# Designing a minibinder against L-threonylcarbamoyladenylate synthase

Target, a bacterial L-threonylcarbamoyladenylate synthase: MTDDIIKACEFLERGKIILYPTDTVWGIGCDATDSYAVKRIYEIKHRSDSKALIVLSDSIDNIADYLAPLSKETELLLNDSSRPTTVVTKAYIGLAPELLAEDGTVGVRITHEEFSSQLCRHFGRPIVSTSANVSGYPTPATFDEISDVIKDTVDYICTSRRDETEARQPSRVIKVEDNGNITILRP

Starting binder: MTDAEKALQEFKEAYRGFPELSLRIGRIVKKAAMESEEGKEIVRILMERKQEFDEVLHLLRELNE

Co-folded model of the target and the binder:
């Protein structure tokens, strides 16, 4: 695991694309502050809209500087370790602009899963996450379901957790509105 | 070392700290950025400069491929 994390971080620092396990499904990822790496992920997915990509971190402390001030409600949702939760919230500075929706928001998730949490902590910056499929194709539930097209296109494939056969569930997705209202986009 | 490798190394060394500086300044001025045109302009300028530096970094990497 540690050697895998170190190598994945080396690829991320060079602006490269990784395939890595998360607290949900396997993800295609890159440095979330790297506009060209983000554009390359959109090309791999054959998709042009920002809503497919989220940013992943190990803690609020490591992502808060990139975001507009977080309400207490948003912090509670992000820190909820009982289930993977993506919160759509206002960005501030430092994230690749291609990640932002028209209203300036971005999907954010805090992972408590051991591998992805250590990866984010080691890298020290948010990491993009999106499902490991071309848009319009089914989301792979396991590593073996990920197509060779994806596996051959990314620059580094993490070696950890490749043999898991149990499907993980996608995150819930919640938006916290400016007025404090909470909208559940995906339960 | 090739000229492209030297240029990439020089650029990374000179501008390695700019993203961290931008985040630090952004943290310090965050309240002003929510409330004033001056604060918003500081953030806008920092983001534009980062994009320009990222473009140079990208092109330097392309020269080395």
């Amino acid at each position: 695991m540690t050697d895998d994390i170190i190598k994945a971080c080396e690829f991320l620092e060079r602006g490269k694309i990784i395939l890595y396990p998360t607290d949900t499904v396997w993800g295609i990822g890159c440095d979330a502050t790297d506009s060209y790496a983000v554009k390359r992920i959109y090309e791999i997915k054959h998709r042009s809209d920002s809503k497919a990509l989220i940013v992943l971190s190990d803690s609020i402390d490591n992502i808060a500087d990139y975001l507009a001030p977080l309400s207490k409600e948003t912090e509670l949702l992000l820190n909820d370790s009982s289930r993977p939760t993506t919160v759509v919230t206002k960005a501030y500075i430092g994230l690749a602009p291609e990640l932002l929706a028209e209203d300036g928001t971005v999907g954010v998730r805090i992972t408590h899963e051991e591998f992805s949490s250590q990866l984010c902590r080691h890298f020290g910056r948010p990491i993009v996450s999106t499902s490991a499929n071309v848009s319009g194709y089914p989301t792979p539930a396991t590593f073996d379901e990920i197509s060779d097209v994806i596996k051959d296109t990314v620059d580094y494939i993490c070696t950890s957790r490749r043999d898991e056969t149990e499907a993980r569930q996608p995150s819930r997705v919640i938006k916290v509105e400016d007025n404090g209202n909470i909208t559940i986009l995906r339960p | 070392m090739t000229d492209a490798e030297k240029a990439l190394q020089e650029f990374k060394e000179a501008y390695r700290g700019f993203p961290e500086l931008s985040l630090r300044i952004g943290r310090i001025v965050k309240k002003a950025a929510m409330e004033s045109e001056e604060g918003k302009e500081i953030v806008r300028i920092l983001m534009e400069r980062k994009q320009e530096f990222d473009e140079v970094l990208h092109l330097l990497r392309e020269l080395n491929e």

The site combines loops with neighbouring helices. The binder's first helix lies against target Asp65, Tyr66, Pro69 and Tyr92, while its second runs from target Ile93 past Thr33 and Tyr36 to Arg14.

All structures and binding effects here are computed, not measured. Each candidate is made from and compared with the parent sequence, the best design so far. Residues belong to the binder unless marked as the target's.

## Candidate 1

Q: What do Arg27→Gln, Ala33→Lys, Lys50→Ser and Gln51→Tyr do together?

A: They are predicted to be very harmful, so the parent sequence stays. Gln27 trades a salt bridge with target Asp65 for a hydrogen bond to its backbone. Lys33 loses target Tyr92, and the short Ser50 no longer reaches target Thr33. Tyr51 rests on target Pro97, apparently too little compensation.

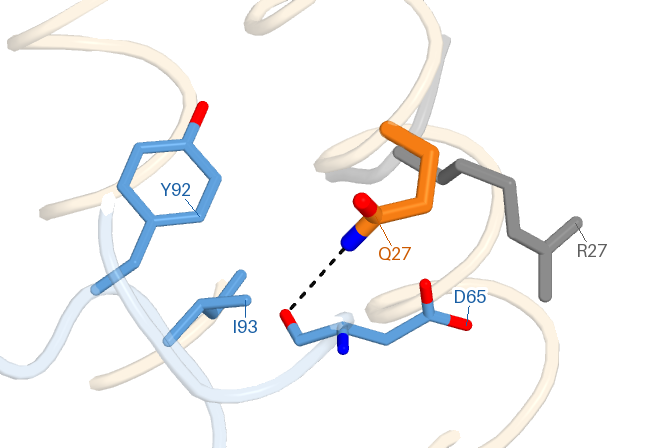
Arg27→Gln, with the old side chain gray, the new one orange, and target Asp65, Tyr92 and Ile93 blue. Dashes in these pictures mark polar contacts in a single prediction; the description keeps to bonds found in a majority of the models.

## Candidate 2

Q: How do Gly26→Phe, Met47→Leu, Lys50→Tyr and Gln51→Val fare?

A: The modelled interface deteriorates sharply, and they are dropped. The binder cannot be placed reliably. In the parent sequence, the Gly26 backbone hydrogen-bonds to target Tyr92, a close approach that a bulky ring may obstruct.

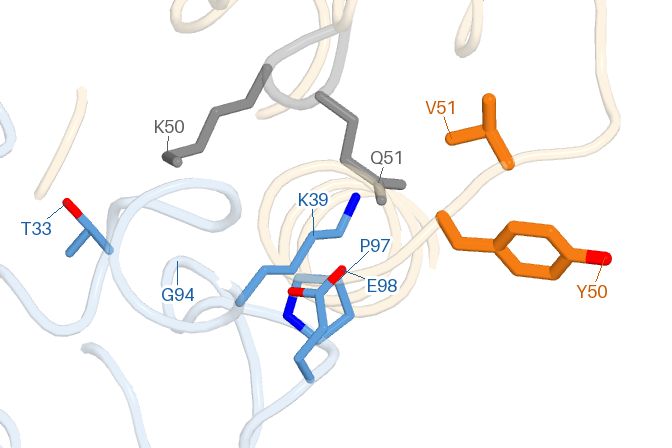
Gln51→Val and Lys50→Tyr, overlaid on the parent pose near target Thr33, Gly94 and Pro97.

## Candidate 3

Q: What follows from Lys30→Asn and Glu55→Val, one in each helix?

A: The predicted effect is strongly negative, and neither is kept. No dependable pose emerges. Lys30 normally hydrogen-bonds to the backbone of target Ala64 and Leu67 while lying against target Pro69 and Tyr92. Asparagine is probably too short to do both. Glu55 only grazes target Tyr36.

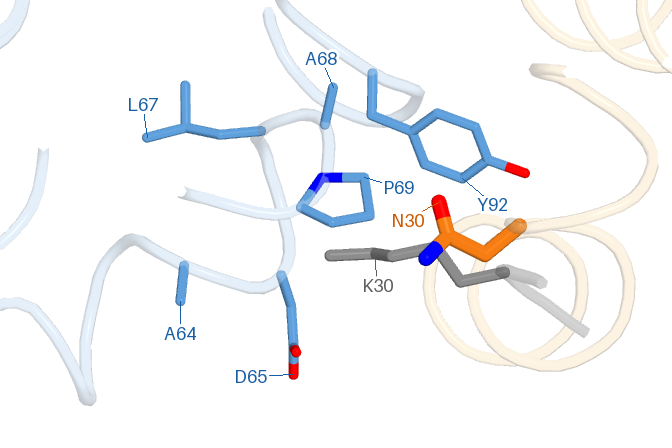
Lys30→Asn beside target Ala64, Leu67, Pro69 and Tyr92.

## Candidate 4

Q: What about Leu23→Ile, Lys30→Glu, Asp54→Tyr and Arg61→Ala?

A: This set is expected to reduce affinity greatly and is discarded. With the pose uncertain, chemistry offers only clues. Glutamate cannot donate the hydrogen bonds of Lys30, and alanine cannot replace the salt bridge from Arg61 to target Asp34.

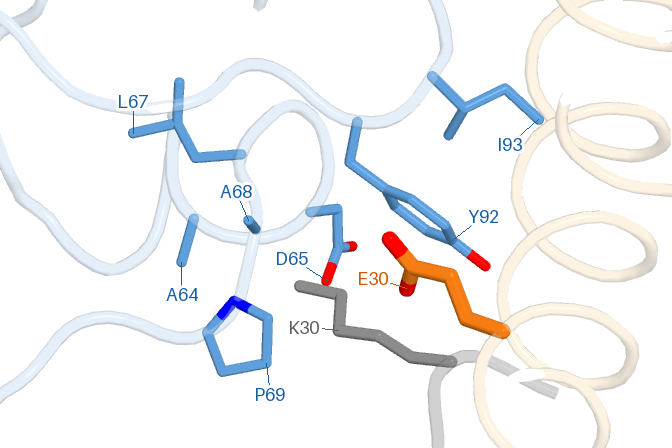
Lys30→Glu, overlaid on the parent pose near target Ala64, Asp65 and Leu67.

## Candidate 5

Q: How does the binder respond to Leu23→Phe and Arg61→Asp?

A: The pair is predicted to destabilize the complex severely, so the parent sequence stands. No convincing pose is found. Arg61, late in the second helix, hydrogen-bonds to the backbone of target Glu13 and Arg14. Aspartate cannot donate those bonds and may repel target Asp34.

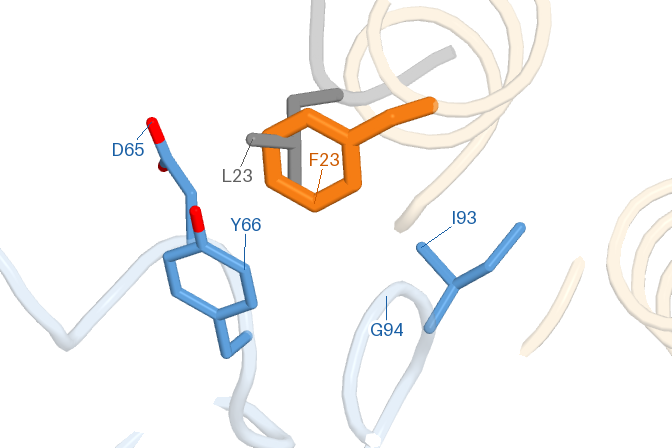
Leu23→Phe beside target Asp65, Tyr66 and Ile93.

## Candidate 6

Q: What is the effect of Gln51→Glu and Arg61→His, both in the second helix?

A: They are predicted to do considerable harm and are not retained. The binder's placement is unresolved. The original Gln51 only brushes target Pro97, so the likelier cause is histidine, which lacks the reach and dependable charge of Arg61.

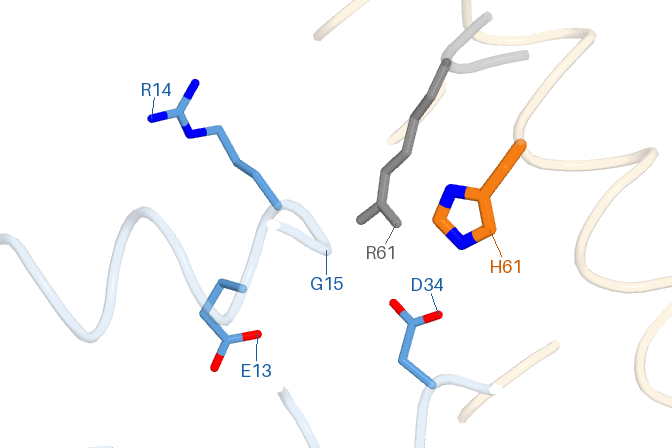
Arg61→His, overlaid on the parent pose near target Glu13, Arg14 and Asp34.

## Candidate 7

Q: What do Leu23→Lys and Ala33→Tyr do in the first helix?

A: Affinity is expected to fall steeply, and both are dropped. Lys23 keeps leucine's contact with target Asp65 but loses target Tyr66, while Tyr33 loses alanine's contact with target Tyr92. Lys30 gains a backbone hydrogen bond with target Tyr92, which seemingly cannot offset the lost packing.

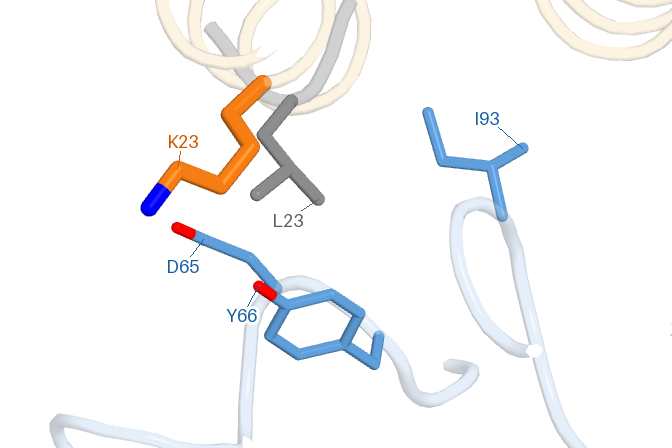
Leu23→Lys beside target Asp65, Tyr66 and Ile93.

## Candidate 8

Q: How do Gly26→Val, Lys30→Trp, Asp54→Met and Arg61→His combine?

A: Their predicted effect is heavily negative, leaving the parent sequence in place. There is no trustworthy pose. Valine may crowd target Tyr92, and the rings at 30 and 61 probably cannot reproduce the bonds of long, flexible, positive side chains.

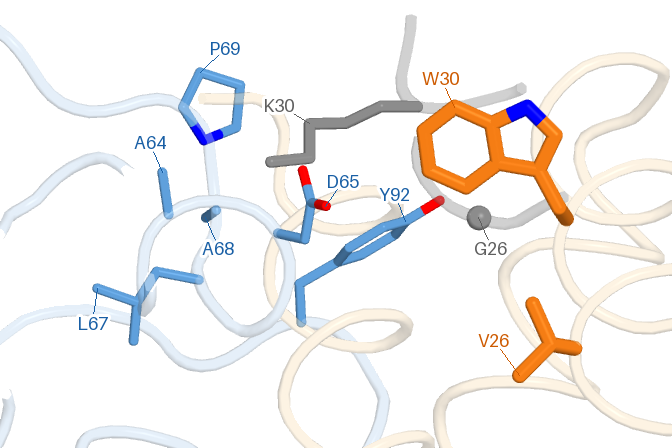
Lys30→Trp and Gly26→Val, overlaid on the parent pose near target Ala64, Leu67 and Tyr92.

## Candidate 9

Q: What comes of Met47→Asn and Asp54→Gln in the second helix?

A: The modelled interface improves, and this becomes the parent sequence. Asn47 stays against target Ile93 and adds a hydrogen bond to the backbone of target Gly94. Where Asp54 hardly makes contact, Gln54 bonds to the backbone of target Thr33 and Ser35. Lys50 also settles against target Gly94, and Gln51 against target Pro97. Amides both donate and accept hydrogen bonds, which plausibly suits this exposed backbone, though neither mutation is tested alone.

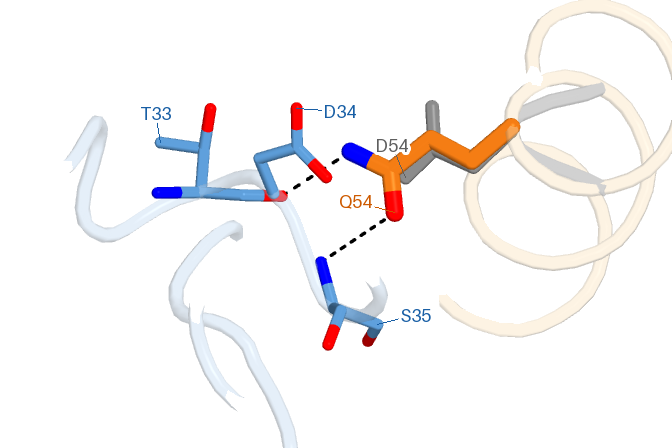
Asp54→Gln beside target Thr33, Asp34 and Ser35.

## Candidate 10

Q: What about Arg16→Asp and Ser22→Ala in the first helix?

A: They are predicted to be harmless but bring no clear gain, so neither is adopted. Position 16 has no lasting target contact in either form, and position 22 still only skims target Ile93. Gln54 gains a contact with target Asp34.

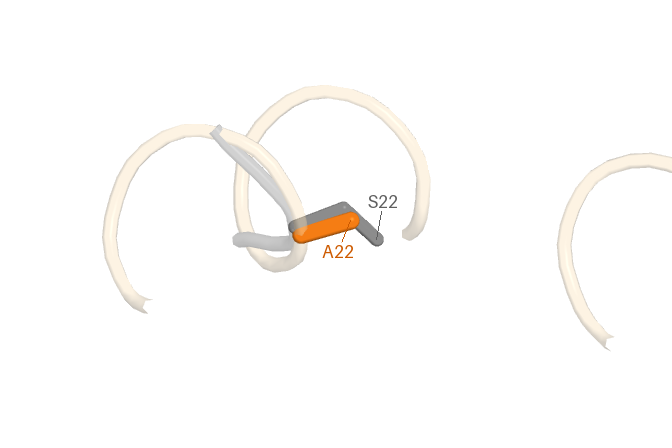
Ser22→Ala, with no target residue near enough to draw.

## Candidate 11

Q: How do Ala32→Tyr and Gln54→Asn fare?

A: They are predicted to destabilize the complex markedly and are set aside. Position 32 makes no steady contact before or after. The shorter Asn54 bonds to the backbone of target Thr33 but no longer to that of Ser35. Lys50 leaves target Gly94, while Asn47 gains a bond to the backbone of target Tyr92. These mixed shifts do not explain so large a decline.

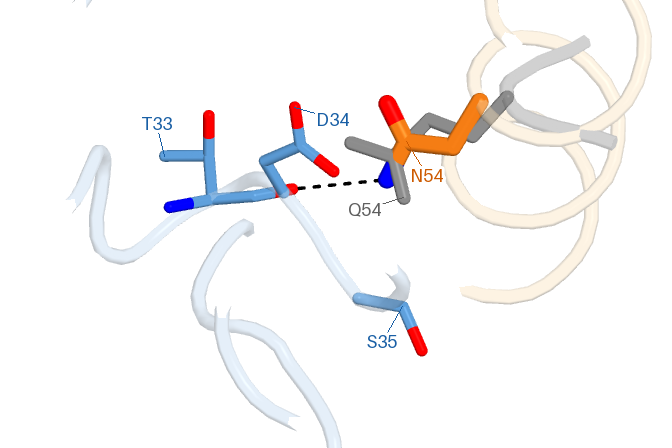
Gln54→Asn beside target Thr33, Asp34 and Ser35.

## Candidate 12

Q: What happens with Leu23→Tyr and Val43→Thr?

A: The predicted effect is very harmful, and the parent sequence stays. The binder finds no reliable position. Both mutations add hydroxyls, which may be costly to bury where Leu23 meets target Tyr66 and Val43 meets target Tyr92 and Ile93.

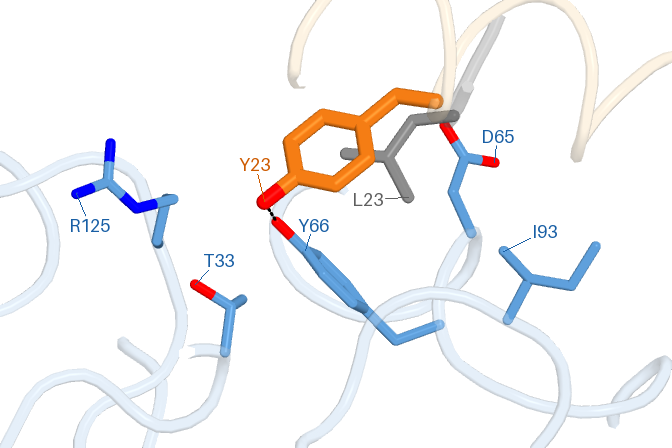
Leu23→Tyr beside target Asp65, Tyr66 and Ile93.

## Candidate 13

Q: What do Phe11→His, Pro19→Lys, Ser22→Ala and Ala32→Tyr do in the first helix?

A: They are expected to enhance affinity and are all carried forward. His11 and Tyr32 make no steady contact, Ala22 grazes target Ile93, and Lys19 sits near the like-charged target Arg125. Arg16 also nears that arginine but gains a salt bridge with target Glu13. Asn47 adds a bond to the backbone of target Tyr92, while Gln54 loses its bond to target Thr33. The benefit may be indirect, since lysine and alanine favor helices more than proline and serine do.

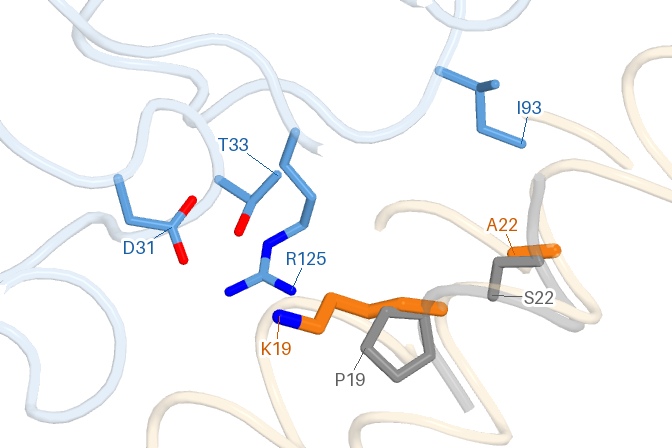
Pro19→Lys and Ser22→Ala beside target Asp31, Thr33, Ile93 and Arg125.

## Candidate 14

Q: How does the binder take the neighbouring mutations Ala22→Phe and Leu23→Phe?

A: The modelled interface deteriorates, so neither is kept. Phe22 lies against target Ile93 and Gly94, and Phe23 adds target Ile93 to leucine's contacts. Lys30, Met34 and Lys50 gain contacts too. However, Arg16 loses its salt bridge and Ala33 leaves target Tyr92, suggesting that the rings shift the helix.

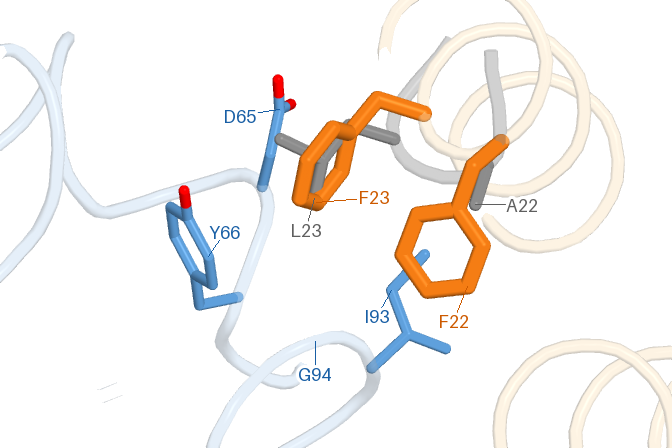
Leu23→Phe and Ala22→Phe beside target Asp65, Tyr66, Ile93 and Gly94.

## Candidate 15

Q: What follows from Lys30→Tyr and Gln54→Ser?

A: A large reduction in affinity is expected, and both are discarded. The pose is uncertain. Tyrosine probably cannot bridge target Ala64 and Leu67 as lysine does, and serine may fall short of the target Ser35 backbone that Gln54 reaches.

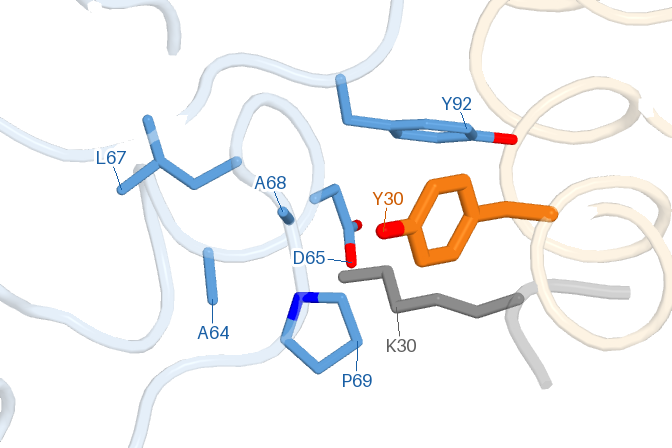
Lys30→Tyr beside target Ala64, Leu67, Pro69 and Tyr92.

## Candidate 16

Q: How do Lys30→Ser, Asn47→Pro, Lys50→His and Gln51→Glu combine?

A: The predicted effect is strongly negative, so the parent sequence remains. No clear pose emerges. Every replaced residue hydrogen-bonds to the target in the parent sequence, including Gln51 to target Ser35. Proline may also distort the second helix.

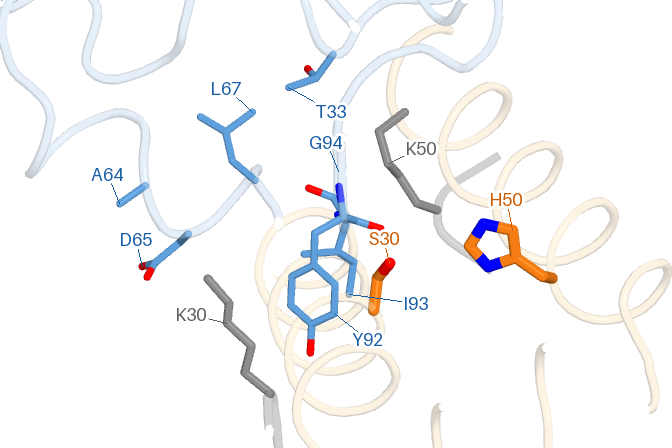
Lys30→Ser and Lys50→His, overlaid on the parent pose near target Thr33, Ala64, Leu67 and Gly94.

## Candidate 17

Q: What do Arg16→Asp and Gln54→Asn do together?

A: They are predicted to stabilize the complex and are adopted. Asn54 keeps glutamine's contacts with target Ser35 and Tyr36 and now hydrogen-bonds to target Asp34. Asp16 sits near the like-charged target Glu13, but Lys12 takes over the salt bridge, despite nearing target Arg125. Tyr15 bonds to the backbone of target Thr33, while Lys50 loses its packing there and Glu55 its bond to target Tyr36. These mutations bring no gain in candidates 10 and 11, so their value appears to depend on the surrounding sequence.

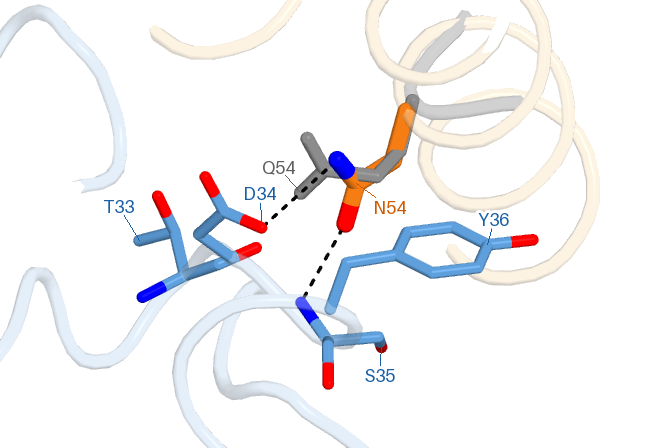
Gln54→Asn beside target Thr33, Asp34, Ser35 and Tyr36.

## What this target wants

Candidate 17 is the best design, with a modelled interface far better than at the start: MTDAEKALQEHKEAYDGFKELALRIGRIVKKYAMESEEGKEIVRILNERKQEFNEVLHLLRELNE

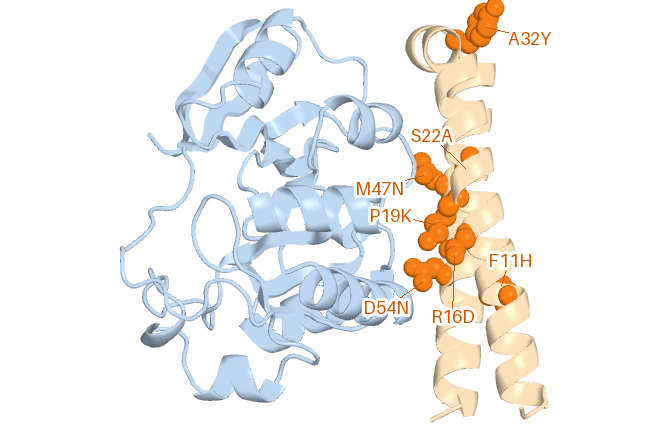
The final complex, with the target pale blue, the binder pale orange, and side chains that differ from the start as orange spheres.

The predictions favor side chains that hydrogen-bond to the target's exposed backbone. Long, positive ones serve at Lys30 (target Ala64 and Leu67), Lys50 (target Thr33) and Arg61 (target Glu13 and Arg14, plus a salt bridge to target Asp34). Neutral amides suit positions 47 and 54, with the preferred length at 54 apparently depending on context.

They also favor close nonpolar packing: Leu23 against target Tyr66, and Ala33, Met34, Val43 and Leu46 around target Tyr92 and Ile93, with Gly26 leaving room. The best design lacks proline at 19 and reaches target Glu13 and Thr33 through Lys12, Tyr15 and Lys19.

The predictions argue against replacing Lys30, Lys50 or Arg61, adding bulk at 26 or 33, and placing aromatic or charged residues at 23. Every candidate carries multiple mutations, so these preferences are inferred from recurring patterns.